The target is a STAS/SEC14 domain-containing protein from Bacteroidota.

Target sequence: MTINPLIMNSDVSYEVIKINEKKILVRRFSGSVKLDDIIFSFKFIIEQNLLEGVSGVITDFINSNIEFSFADLREIANRIKSNPKLKGLKYAVVVDPPQKVVFPLMVGNQNPDLGVKPFSSEESAINWILE

Starting minibinder sequence: SKEIKEKIIDIAAEFAKKNEFLKDQTEISKEILDVFSEVLFADDLTKEIVDKVLKKIEKLKSKVDFSKDNSSLEVLEKIYNPLKEEKEELEQ

All structures and effects on binding described here were computed from predicted complexes, not measured.

The first trial was A13I + F36W, and predicted affinity fell below that of the starting design. The binder's Ala13, in helix 1, had rested against target Pro98, and its Phe36, in helix 2, against target Met106. With both enlarged, the binder could not be placed reliably. Crowding was a plausible cause, but neither replacement could be blamed individually, and both were dropped.

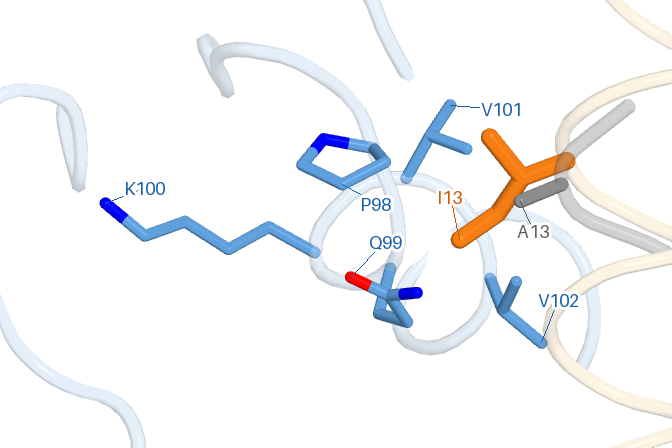
A13I near target Pro98, Gln99 and Val102, with the variant laid onto the earlier pose, the old side chain gray, the new one orange and target residues blue. Each close-up shows one of several predicted models, with close polar atoms joined by dashes; the discussion ignores those that don't recur across predictions.

The next trial, L22Y, was predicted to make binding stronger. In the binder's loop, Leu22 had packed against target Leu105, whereas Tyr22 only grazed target Pro118. Binder Phe21, however, gained contact with Leu105 while losing target Ser120, and binder Asp24 formed a salt bridge with target Lys117. The benefit probably came from this resettling of the loop, and the variant became the best design so far.

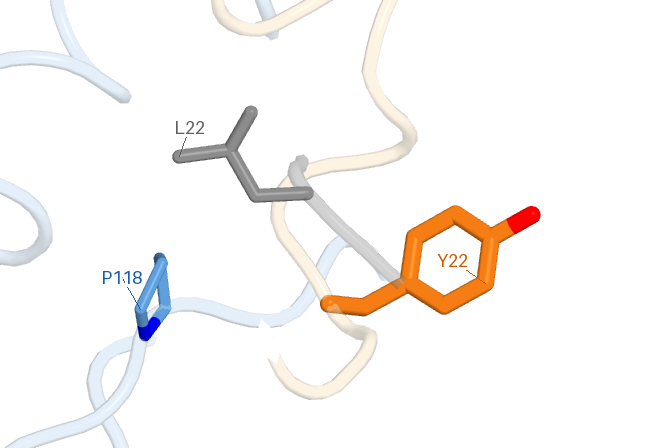
L22Y beside target Pro118, with the old binder laid onto the new pose.

When it came to F36L, predicted binding got worse. Leucine touched target Met106 as phenylalanine had, and binder Tyr22 even gained contact with target Phe119, so the contacts did not explain the decline. Phe36 stayed.

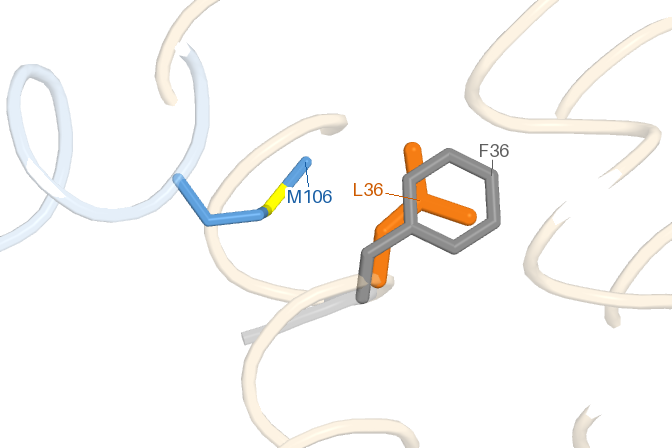
F36L beside target Met106.

In the F41M variant, the modelled interaction was strengthened. Phe41, in binder helix 2, had packed against target Phe70, Leu73, Met106 and Gln110. Methionine kept Phe70, Leu73 and a backbone hydrogen bond to target Arg74. Along the helix, binder Lys30 gained a backbone hydrogen bond to target Asn109, and Asp34 replaced Ser37 as the binder's hydrogen-bonding partner for Gln110. Binder Leu40 gained contact with Met106 as Leu33 lost it. A flexible hydrophobic side chain may have let the helix seat better than a rigid ring did. F41M was carried forward.

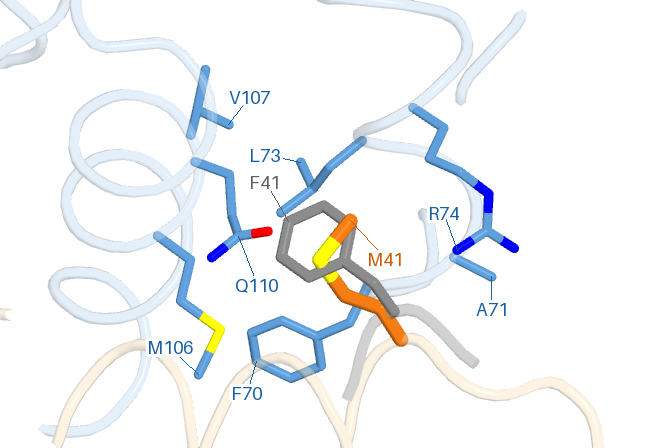
F41M among target Phe70, Leu73, Arg74, Met106 and Gln110.

When I9V + I28S went into the binder, predicted affinity rose. Val9, in helix 1, covered target Phe70 and Gln99 just as the larger isoleucine had, while position 28, in helix 2, made no lasting target contact before or after. Binder Ser37 recovered its hydrogen bond to target Gln110, and binder Ala13 lost contact with Gln99. Neither replacement could be credited alone, and both joined the best design so far.

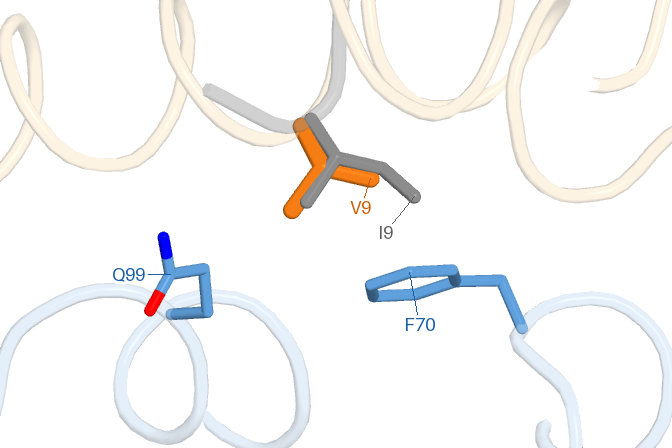
I9V beside target Phe70 and Gln99.

When K23Q was modelled, the complex was greatly destabilized. Neither lysine nor glutamine at this binder loop position held a steady contact with the target, so the interface offered no direct explanation. The positive charge may have helped shape the loop, and Lys23 was retained.

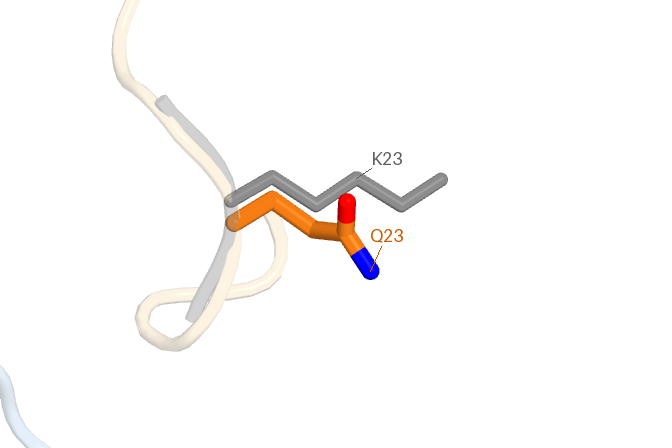
K23Q, with no target residue close enough to be drawn.

With D24N, predicted affinity dropped far below that of the best design so far. Asp24, in the binder's loop, had paired with target Lys117. Asparagine, similar in size but uncharged, lost the salt bridge and found no other partner. The backbone hydrogen bond from binder Lys30 to target Asn109 also disappeared. The negative charge appeared to anchor the loop, and Asp24 was kept.

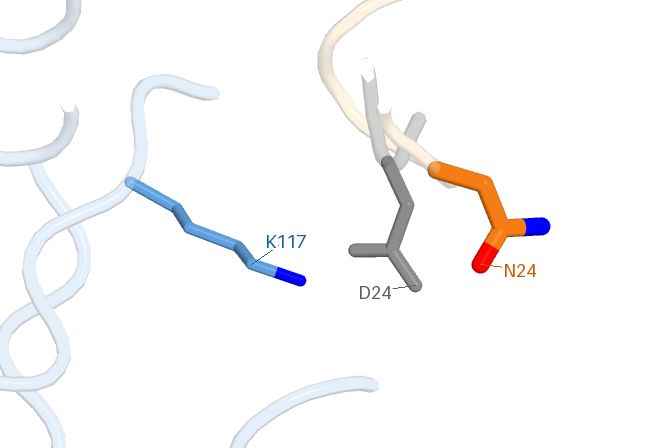
D24N near target Lys117.

The pair A12L + S37A was predicted to make binding much weaker. Leu12, in binder helix 1, still packed against target Val102, as alanine had. Ala37, in helix 2, still touched target Gln110 but lacked the hydroxyl through which serine had hydrogen-bonded to it. Either the added bulk or the missing bond could have been responsible, and the pair was discarded.

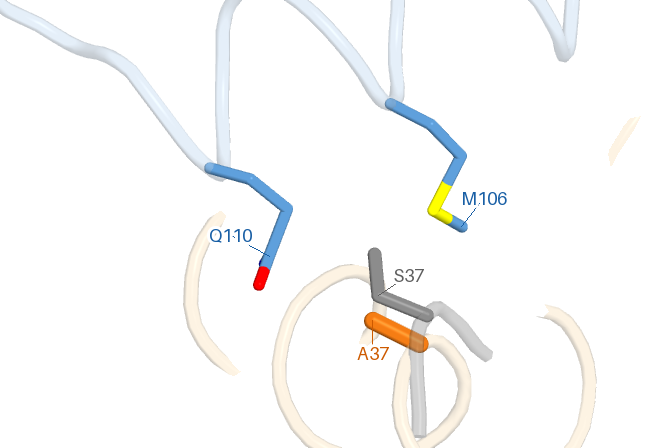
S37A beside target Met106 and Gln110.

As for F21V, predicted binding got much worse. The ring of binder Phe21 had reached from the loop across target Val101 and Leu105, on a helix, to Pro118 and Phe119, on a strand. Valine reached only Leu105. Binder Tyr22 picked up Val101 and Pro118, but this apparently could not replace a broad aromatic side chain at position 21. Phe21 stayed.

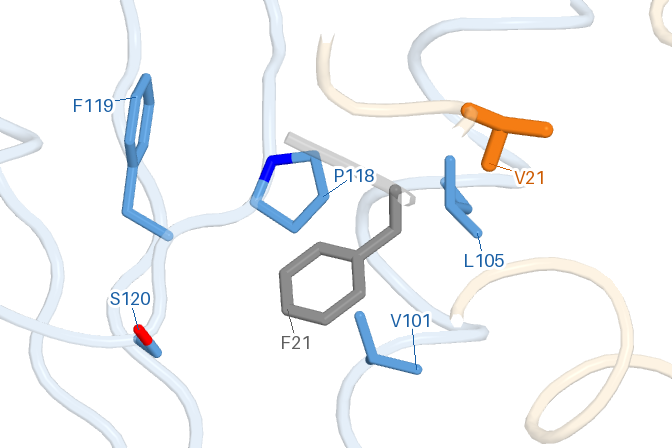
F21V near target Val101, Leu105, Pro118 and Phe119.

In the F21Q variant, the modelled interaction was severely weakened, and the binder's position on the target became uncertain. Glutamine is longer than valine, but its polar amide is a poor match for the nonpolar patch that Phe21 had covered. The two rejected replacements together suggested that this site needed both size and hydrophobic character.

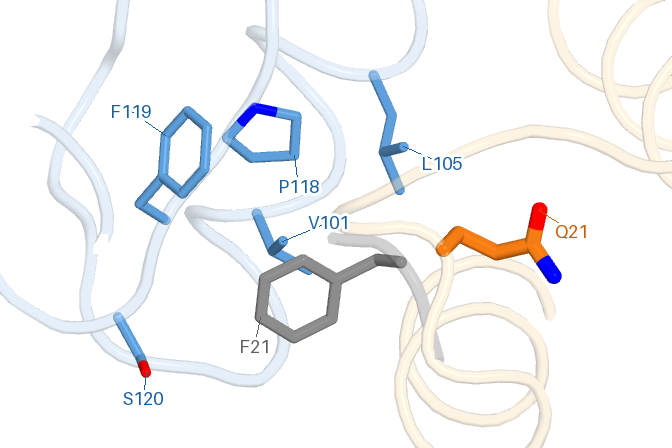
F21Q near target Val101, Leu105, Pro118 and Phe119.

Putting A12L + D43G into the binder made predicted affinity fall steeply. Leu12 touched target Met106 as well as Val102. Asp43, in the loop after binder helix 2, had only brushed target Ala71 and Arg74, and glycine lost even that. Both variants containing A12L had fared badly, which cast suspicion on leucine there, although it was never tested alone and glycine could also have loosened the loop. Neither replacement was kept.

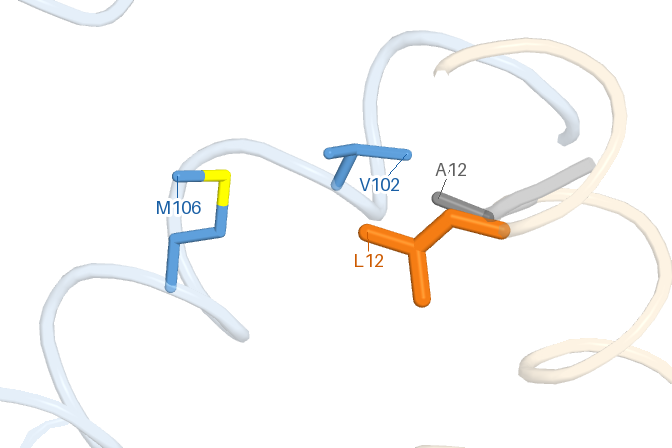
A12L beside target Val102 and Met106.

Modelling A16L + S37F gave a strongly destabilized complex. Ala16, in binder helix 1, had lightly touched target Val101 and Leu105, while binder Ser37 had hydrogen-bonded to target Gln110. No dependable arrangement emerged for the variant. Either larger side chain might have obstructed a close fit, and phenylalanine also removed the hydroxyl. The pair was rejected.

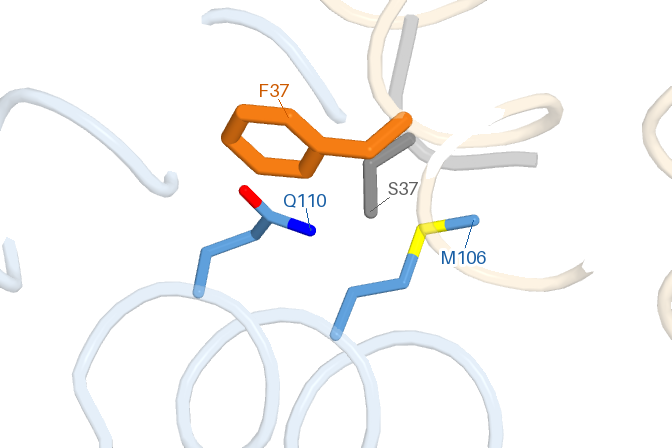
S37F near target Met106 and Gln110.

For F21Q + K23Q, predicted affinity was far below that of the best design so far. The binder's loop lost both the ring that had covered the target's Val101 to Phe119 patch and the nearby lysine, leaving no trustworthy placement. Each replacement had been very damaging alone, and combining them brought no rescue. Both were left out.

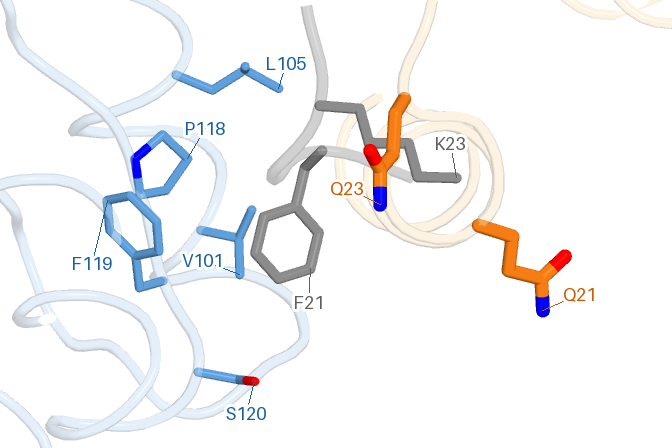
F21Q + K23Q near target Val101, Leu105, Pro118 and Phe119, with the variant laid onto the earlier pose.

The replacement S37N was predicted to leave binding about the same. Serine had engaged only target Gln110, whereas asparagine hydrogen-bonded to Gln110, Asn109 and the backbone of Met106, and packed against Met106 and Gln110. Binder Met41 also gained contact with target Leu73 and Gln110. However, binder Lys30 lost its bond to Asn109, and binder Asp34 its bond to Gln110. The gains and losses seemed to cancel, and Ser37 remained.

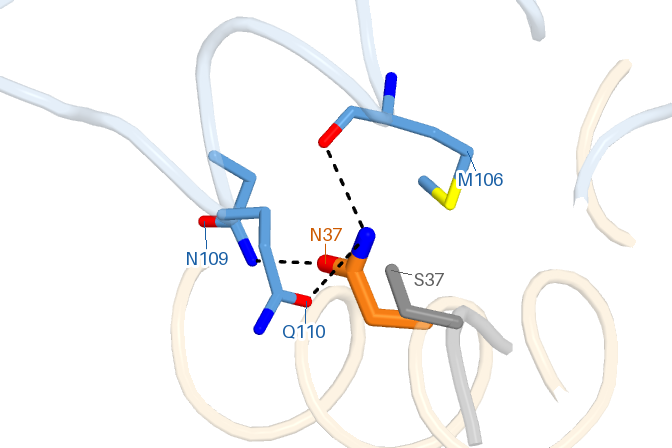
S37N among target Met106, Asn109 and Gln110.

When it came to L40F, predicted binding got far worse. Leu40, in binder helix 2, had packed against target Phe70 and Met106, but with phenylalanine there the binder had no well-defined position. Both side chains are hydrophobic, so the likelier problem was a ring too wide or rigid for the space. Leu40 was retained.

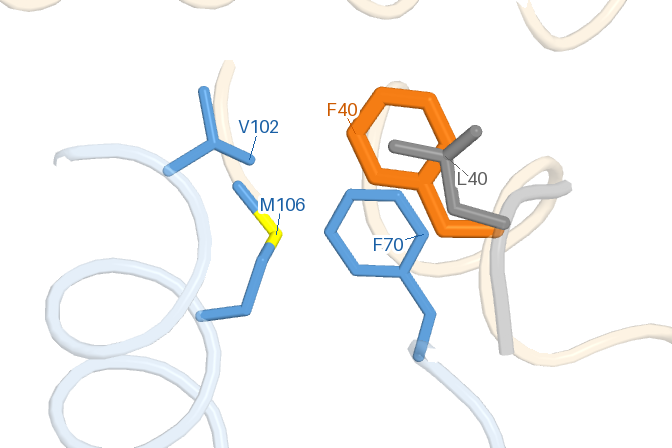
L40F near target Phe70, Val102 and Met106.

In the F36Y variant, the modelled interaction was greatly weakened. Binder Phe36 had only skimmed target Met106 in the best design so far. Tyrosine packed against it more fully, but binder Asp34 lost its hydrogen bond to target Asn109. Since leucine had also done worse, phenylalanine's particular shape and lack of polarity may have supported the binder's own packing. F36Y was not adopted.

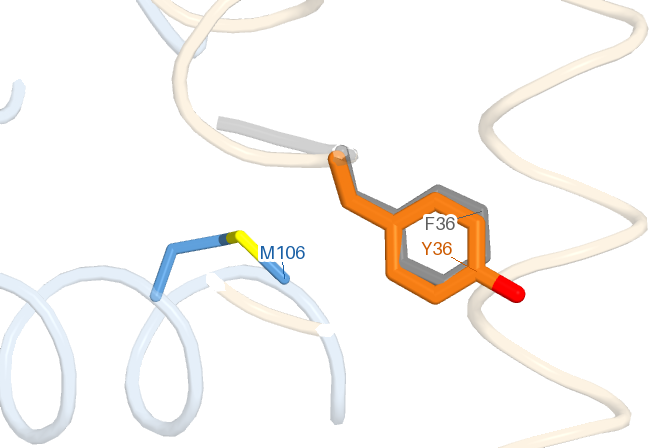
F36Y beside target Met106.

The best design overall carried I9V + L22Y + I28S + F41M. It was predicted to bind far better than the starting design, with a confidently modelled interface.

Final sequence: SKEIKEKIVDIAAEFAKKNEFYKDQTESSKEILDVFSEVLMADDLTKEIVDKVLKKIEKLKSKVDFSKDNSSLEVLEKIYNPLKEEKEELEQ

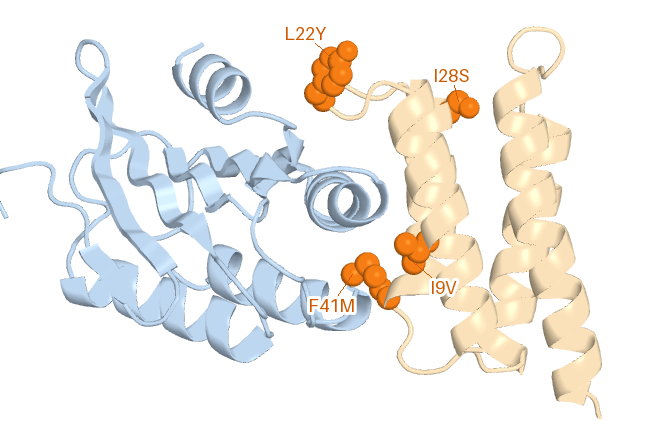
The final complex, with the target pale blue, the binder pale orange and the side chains that differ from the start shown as orange spheres.

For this target, the predictions favored closely fitted hydrophobic side chains flanked by polar anchors. The binder's loop called for a large nonpolar ring, Phe21, over target Val101, Leu105, Pro118 and Phe119, and a negative charge, Asp24, opposite target Lys117. Tyr22 and Lys23 were preferred despite making little direct contact.

On binder helix 2, the predictions favored Leu40 against target Phe70 and Met106, flexible Met41 beside Phe70, and phenylalanine at 36. Binder Leu33, never varied, covered target Leu105. Target Asn109 and Gln110 were met by hydrogen bonds from the binder's Lys30 backbone, Asp34 and a small polar residue at 37, either serine or asparagine. Binder helix 1 presented compact Val9, Ala12 and Ala13 to target Phe70, Val102 and Pro98 respectively, with Asp10 hydrogen-bonded to target Gln99.

The changes to avoid, on these predictions, were a small or polar residue at binder position 21, loss of charge at 23 or 24, leucine or tyrosine at 36, and phenylalanine at 40. Larger residues at 12, 13 and 16 and nonpolar ones at 37 also looked unfavorable, though they were tested only alongside other replacements.